Student: How does a binder cover exposed leucine, isoleucine and methionine side chains while also satisfying the charged groups around them? That is the problem at this site on a putative bacterial mitomycin resistance protein.

The target sequence is: MNPSKVTRSQVRKLTDLPNIGKAVARDLNLIGISMPEQIAGRCPLEMYRDLCEMTDIIQDPCVIDVFMSVTSFMSGNDAQPWWHFTAERKRLLAGASRHRRARTEDA

The starting nanobody is: QLQLVESGGGLVQAGGSLRLSCTASGSTHIMGWFRQGPGKEREFVAVIRVRKGITYYVDSVKGRFTISRDNAKNTLYLQMNSLKSEDTAVYYCAALTPENRTDYYWGKGTRVTVSS

Predicted complex (target, then binder):
């Protein structure tokens, strides 16, 4: 749903969440998420990693931005466009490289 | 190009069991079950990663439904136990192929009716 149209009290299904259309909702199903409540407290980078493993492809990094947008919303923050999270995602990935990121060639 | 043919739907009493089958005409990467209840949108039920056997379920069916696959027959199963009236739906087989891992192929569906 367009973030500007999201009403917190009306969120019942995945497609009621900011930046989530039918295609992304089905991606969330692939990682065991079927209801908005299951997103609360999840880590966007772990969700992205799980999706890449489940699909056996390296997903577009902006998928992390979308996941950040919905985890932020479920923690109580305002709905925002996914591209507002790009800078934070790049910082997180820079920090994660210090832990020798898991080898993608094994996926 | 991929064809998915479901079978095993029917009328069953609450508390009963039913097994759905889905035969695929070619190779699959991920297979799953979705359902559409009366007046509702199509909803996720269960998914299996064909080669690795990783499974996920919607919470409302955990402990009651089991997704499985017979690799020799290229057939997906959904064992449904402890059926409830809210499980009444048309159940659709869905698949992603090794060549297309983003757009689902869909079967035509099989109807399950749970009566009290």
């Amino acid at each position: 749903m367009n973030p500007s149209k999201v009403t917190r009290s009306q969120v019942r299904k995945l497609t009621d969440l900011p930046n989530i259309g039918k295609a992304v909702a089905r991606d969330l199903n692939l990682i065991g998420i079927s209801m908005p409540e299951q997103i609360a407290g999840r880590c966007p980078l772990e969700m992205y990693r799980d999706l890449c493993e489940m699909t056996d492809i390296i997903q577009d990094p902006c998928v992390i931005d979308v996941f950040m947008s919905v985890t932020s919303f479920m923690s109580g923050n305002d709905a925002q466009p996914w591209w507002h999270f790009t800078a934070e995602r790049k910082r997180l990935l820079a920090g994660a490289s210090r832990h020798r990121r898991a080898r993608t060639e094994d996926a | 190009q991929l064809q998915l043919v479901e079978s095993g739907g029917g009328l069953v009493q609450a508390g009963g069991s039913l097994r759905l089958s889905c035969t695929a005409s070619g190779s699959t990467h991920i297979m799953g079950w979705f359902r559409q209840g009366p007046g509702k949108e199509r909803e996720f039920v269960a998914v299996i990663r064909v080669r690795k056997g990783i499974t996920y379920y919607v919470d409302s069916v955990k402990g009651r439904f089991t997704i499985s696959r017979d690799n020799a027959k290229n057939t997906l199963y959904l064992q449904m136990n402890s059926l409830k009236s809210e499980d009444t739906a048309v159940y659709y087989c869905a698949a992603l192929t090794p060549e297309n891992r983003t757009d689902y192929y869909w079967g035509k569906g099989t109807r399950v009716t749970v009566s009290s």

Tutor: Every structure and outcome here is a prediction from modeled target–binder complexes, rather than a measurement. Numbering runs sequentially along each chain, with no antibody scheme.

At the start, the binder's Ile30, Val47 and Tyr56 cover the target's Leu30 and Met54. Nearby, binder Arg49 and Arg101 form salt bridges with target Asp56, while binder Glu41 pairs with target Lys13. Each round makes a substitution in the working design, meaning the best one so far.

Student: What does K52H do, in the binder's CDR2 loop?

Tutor: It gives a much poorer predicted binder. Lys52 only grazes target Glu53, and the histidine variant has no reliable pose. A shorter, mostly neutral side chain may lose attraction to that acid, though so light a contact hardly explains the size of the drop.

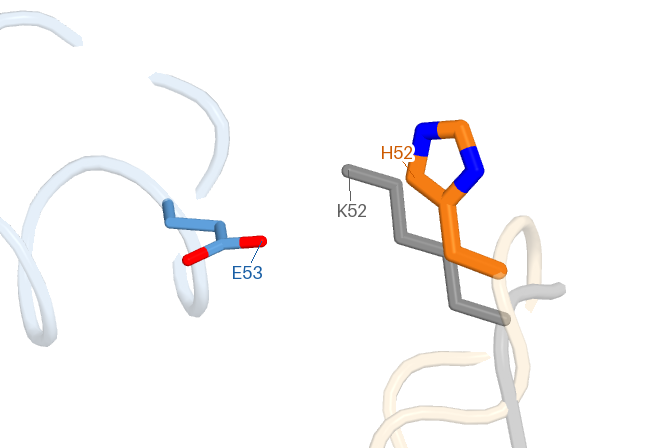
K52H beside target Glu53, with the old side chain gray, the new one orange and the target blue. Each close-up shows one of several predicted models, with close polar atoms joined by dashes; the text goes by what most predictions agree on, which may be fewer bonds.

Student: And R49L, in the same loop?

Tutor: R49L is expected to reduce affinity sharply. Arg49 rests against target Met54, hydrogen-bonds to its backbone and pairs with target Asp56. Leucine's contacts are uncertain, but its side chain cannot form hydrogen bonds, which probably matters here.

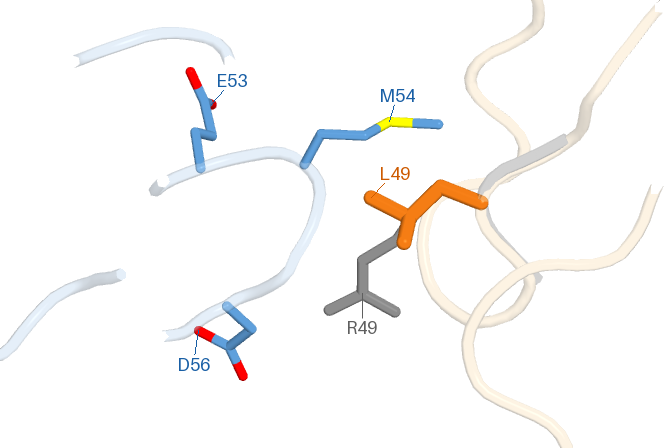
R49L laid onto the earlier design's pose, with target Glu53, Met54 and Asp56.

Student: What about H29K, in CDR1?

Tutor: That is a poorer predicted binder. His29 lies against target Thr55 and hydrogen-bonds to its backbone. The variant cannot be placed with confidence; perhaps a flexible lysine fails to reproduce the ring's combination of packing and bonding.

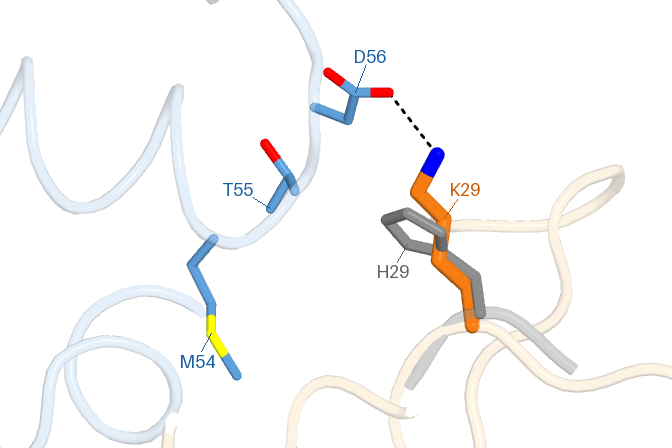
H29K with target Met54, Thr55 and Asp56.

Student: How does R101D fare, in CDR3?

Tutor: Predicted affinity falls steeply. Besides its salt bridge, Arg101 bonds to the backbone of target Thr55 and Asp56 and touches target Ile57. No dependable pose emerges for aspartate, which has less reach and may repel target Asp56.

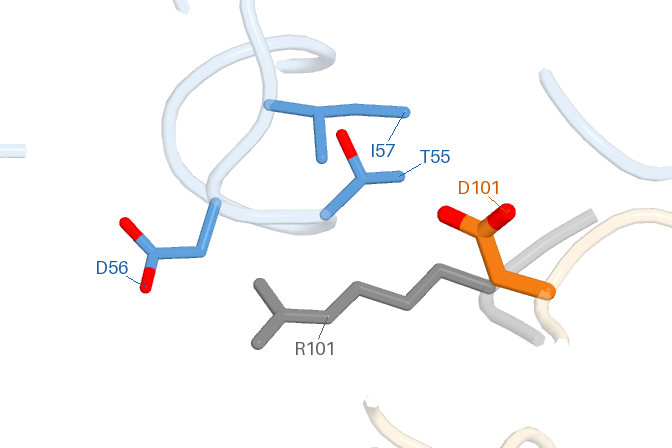
R101D overlaid on the earlier pose, with target Thr55, Asp56 and Ile57.

Student: What happens with V47Y?

Tutor: It makes a far poorer predicted binder. Val47, at the start of CDR2, nestles against target Leu30 and Met54. The variant's position is unresolved, but tyrosine plausibly needs more room than this spot offers.

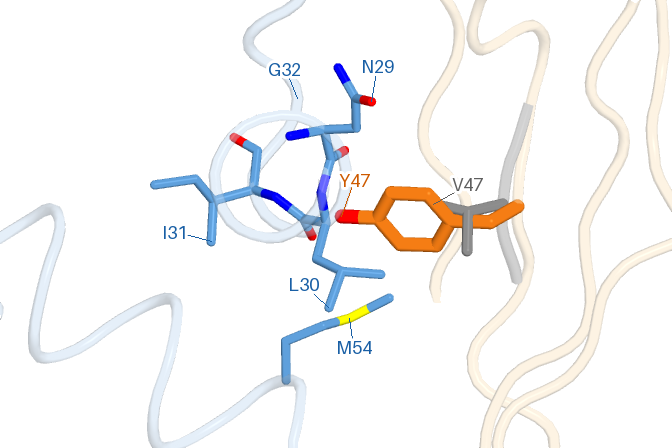
V47Y on the earlier pose, with target Asn29, Leu30, Ile31, Gly32 and Met54.

Student: And H29N?

Tutor: A large reduction in affinity is expected. Asparagine can hydrogen-bond, yet no trustworthy pose shows it replacing histidine against target Thr55. Polarity alone seems insufficient.

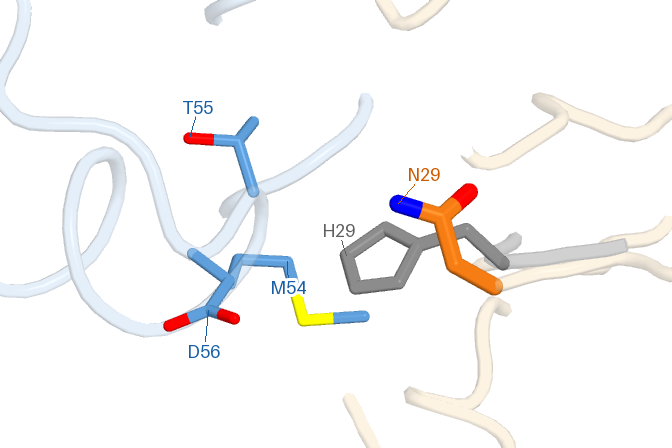
H29N near target Met54, Thr55 and Asp56.

Student: What does R49D do?

Tutor: It is a much poorer predicted binder, with no settled pose. Aspartate cannot donate arginine's hydrogen bond to the target's Met54 backbone, and it would put negative charge near target Asp56. Either could contribute.

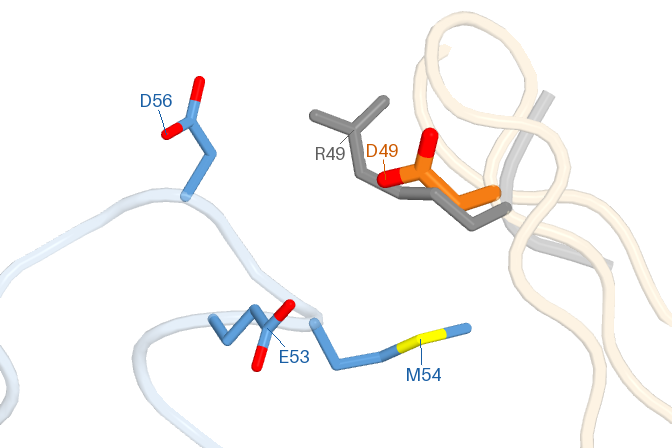
R49D with target Glu53, Met54 and Asp56.

Student: How about V47F?

Tutor: This is expected to reduce affinity greatly. Valine's fit against target Leu30 and Met54 gives way to an uncertain arrangement. Since both aromatic replacements fare badly, bulk is a likelier cause than tyrosine's hydroxyl.

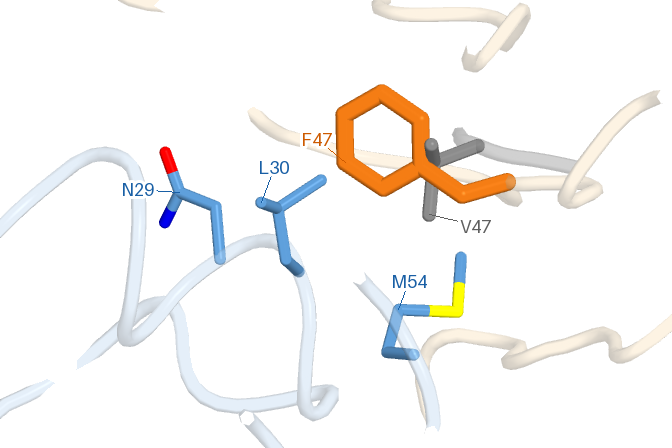
V47F with target Asn29, Leu30 and Met54.

Student: What comes of I30T, in CDR1?

Tutor: The result is a poorer predicted binder. Binder Ile30 also leans on target Leu30 and Met54. Threonine's placement is unclear, but being smaller and more polar, it probably covers them less well.

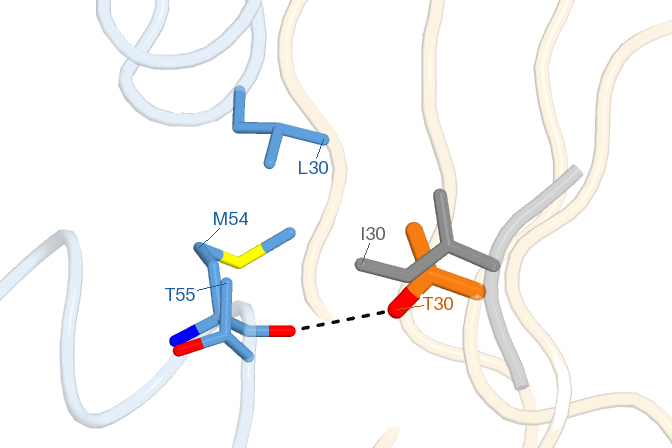
I30T with target Leu30, Met54 and Thr55.

Student: And Y56F, just past the CDR2 loop?

Tutor: Y56F is expected to reduce affinity. Binder Tyr56 spreads across target Leu30, Ile31, Gly32 and Met54. Phenylalanine keeps the ring but yields no convincing pose. The lost hydroxyl has no modeled hydrogen bond to the target, so the contacts leave this unexplained.

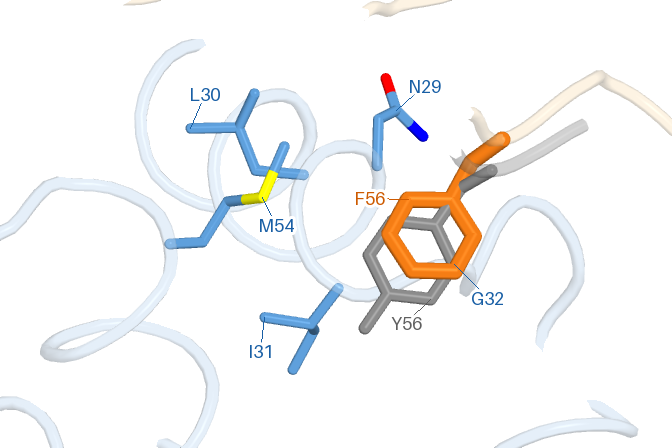
Y56F with target Asn29, Leu30, Ile31, Gly32 and Met54.

Student: What about L96D, in CDR3?

Tutor: It gives a poorer predicted binder. Leu96 merely brushes target Leu30, and aspartate's contacts cannot be assigned. A charge beside that nonpolar patch may be costly, or the loop's own packing may suffer.

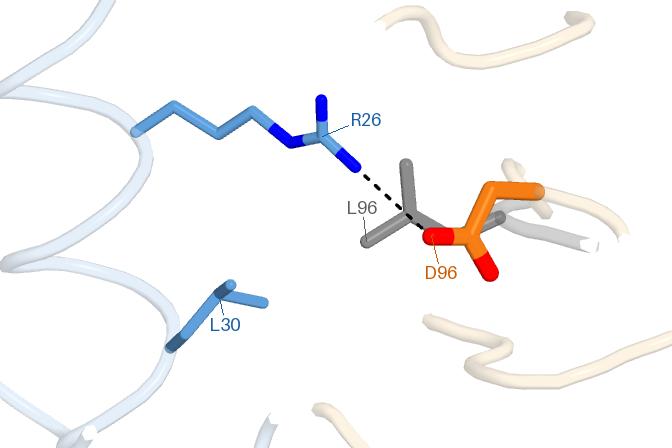
L96D with target Arg26 and Leu30.

Student: How does I30Q turn out?

Tutor: Expected affinity drops a long way, and the complex is poorly defined. Glutamine would bring a polar amide to where isoleucine meets target Leu30 and Met54, probably shedding water without finding a hydrogen-bond partner in return.

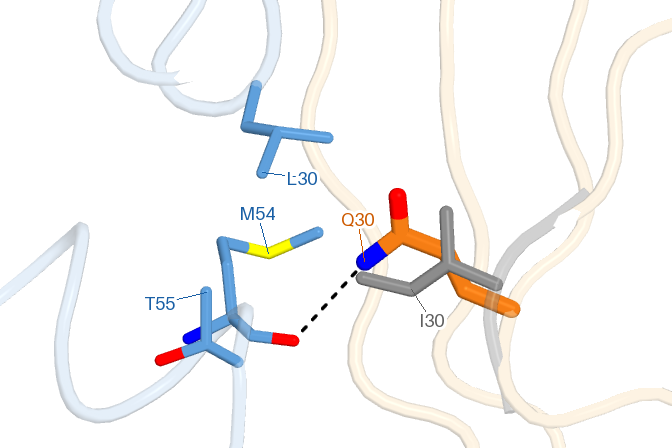
I30Q near target Leu30, Met54 and Thr55.

Student: And I30L?

Tutor: It too is a far poorer predicted binder, without a credible pose. Leucine matches isoleucine's size and nonpolar character but branches one carbon farther out. That suggests the fit against target Leu30 and Met54 depends on shape as well.

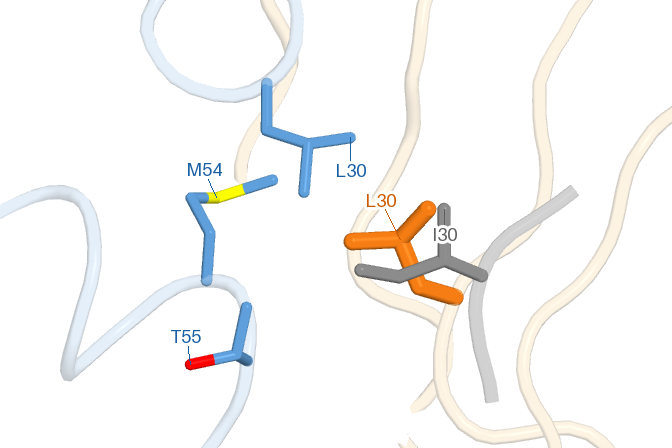
I30L beside target Leu30, Met54 and Thr55.

Student: What does H29S do?

Tutor: It is expected to reduce affinity markedly. The geometry is uncertain, but serine may be too short to keep histidine's contacts with target Thr55. With lysine and asparagine also losing, the ring itself appears useful. The working design is still the starting one.

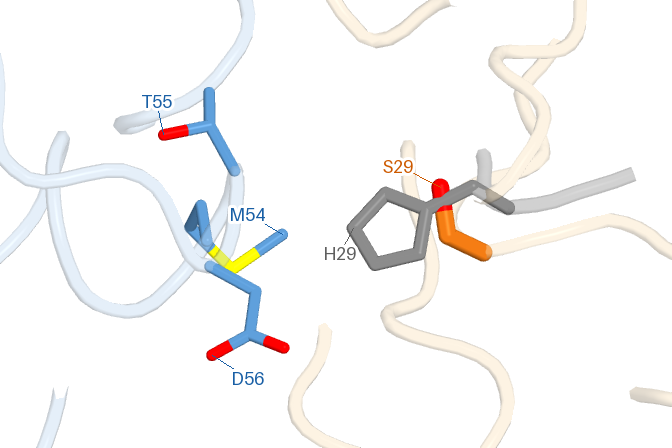
H29S beside target Met54, Thr55 and Asp56.

Student: What happens with P98K, in CDR3?

Tutor: P98K gives a better predicted binder and becomes the working design. Neither proline nor lysine holds a steady contact with the target. Elsewhere, binder Arg49 gains packing against target Asp56, and binder Thr102 gains a backbone hydrogen bond to target Arg26. Binder Arg101 loses its bonds to the backbone of target Thr55 and Asp56. The benefit looks indirect: removing proline's rigid ring may let the loop settle differently.

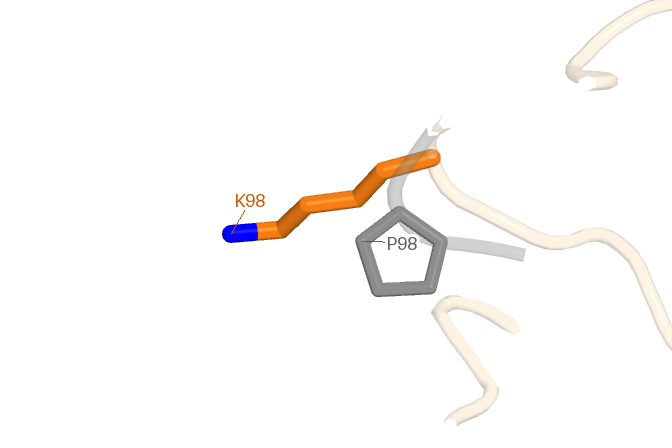
P98K, with no target residue close enough to be drawn.

Student: And T102D?

Tutor: It is expected to enhance affinity, so it joins P98K in the working design. Threonine and aspartate make the same backbone hydrogen bond to target Arg26, so the contacts don't explain the gain. The new negative charge may attract that arginine, although no salt bridge appears.

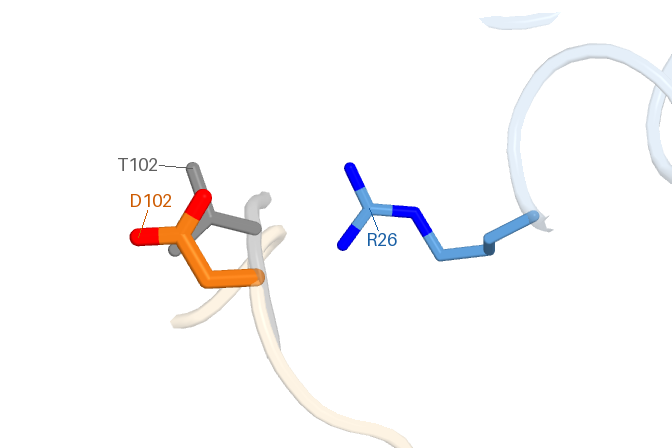
T102D with target Arg26.

Student: How about R49Y?

Tutor: That is a much poorer predicted binder than the working design. Arginine's contacts with target Met54 and Asp56 have no clear counterpart, because the variant's pose is unreliable. A rigid ring may crowd the site or misplace its hydroxyl.

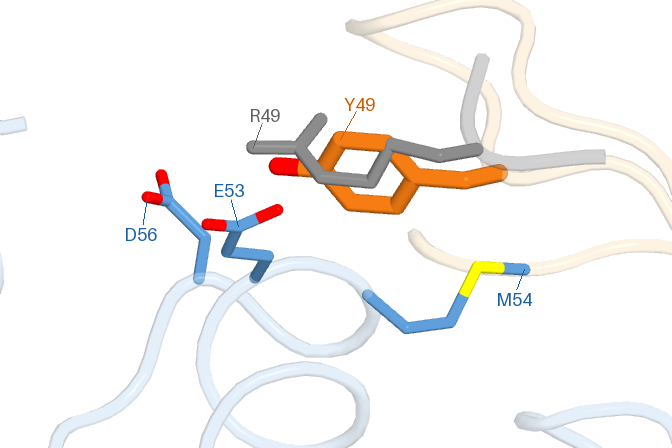
R49Y near target Glu53, Met54 and Asp56.

Student: What does I54E do, in CDR2?

Tutor: It is expected to reduce affinity severely. Binder Ile54 sits against target Glu53 and Met54. Glutamate cannot be located reliably, but it would trade nonpolar surface for a charge likely to repel target Glu53.

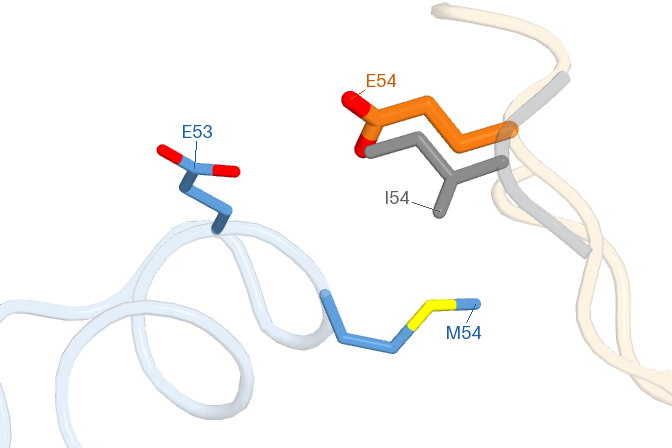
I54E with target Glu53 and Met54.

Student: And R49N?

Tutor: R49N makes a far better predicted binder and is carried forward. Asparagine keeps the packing against target Met54 and the bond to its backbone, while a hydrogen bond replaces the salt bridge to target Asp56. That aspartate also gains a salt bridge from binder Arg51 and a hydrogen bond from binder His29, which regains packing against target Thr55.

A compact, neutral donor may preserve the useful contacts while making room for its neighbors. That fits the other substitutions here: leucine and aspartate lack a side-chain donor, and tyrosine carries its donor on a bulky ring.

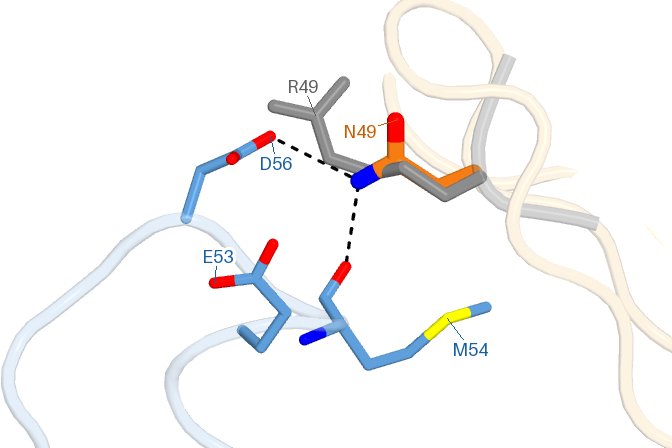
R49N beside target Glu53, Met54 and Asp56.

Student: Which design is best overall?

Tutor: The one combining R49N, P98K and T102D, a far better predicted binder than the start, with a confidently modeled interface.

Its sequence is: QLQLVESGGGLVQAGGSLRLSCTASGSTHIMGWFRQGPGKEREFVAVINVRKGITYYVDSVKGRFTISRDNAKNTLYLQMNSLKSEDTAVYYCAALTKENRDDYYWGKGTRVTVSS

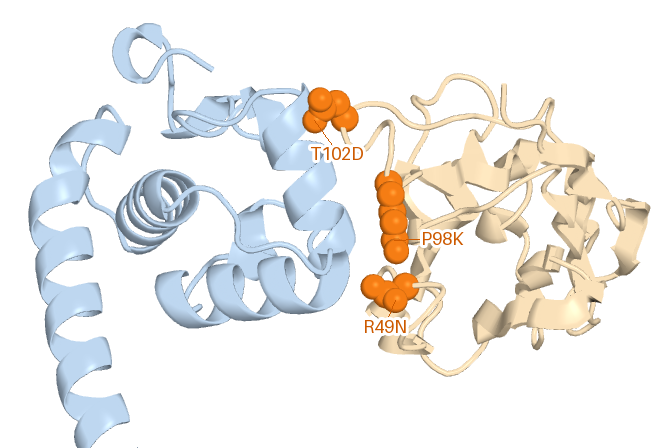
The whole final complex, with the target pale blue, the binder pale orange and the side chains from R49N, P98K and T102D as orange spheres.

Student: So what does this target want from a binder?

Tutor: The predictions favor closely fitted nonpolar cover around target Leu30 and Met54, supplied by binder Ile30, Val47, Ile54 and Tyr56. Around the target's Glu53 to Asp56 stretch, they favor hydrogen-bond donors and positive charge: the binder's His29 ring, a compact Asn49, and Arg51 and Lys52. In the final model, that lysine pairs with both target Glu53 and Asp56.

At the edges, binder Arg101 lies against target Ile57, binder Asp102 and Tyr104 meet target Arg26, and binder Glu41 pairs with target Lys13. Lysine is favored over proline at binder position 98, apparently indirectly.

On the binder, the predictions argue against acids at 49, 54, 96 and 101, aromatic rings at 47, leucine or tyrosine at 49, and histidine at 52. They also favor keeping His29, Ile30 and Tyr56, where even similar side chains lower expected affinity.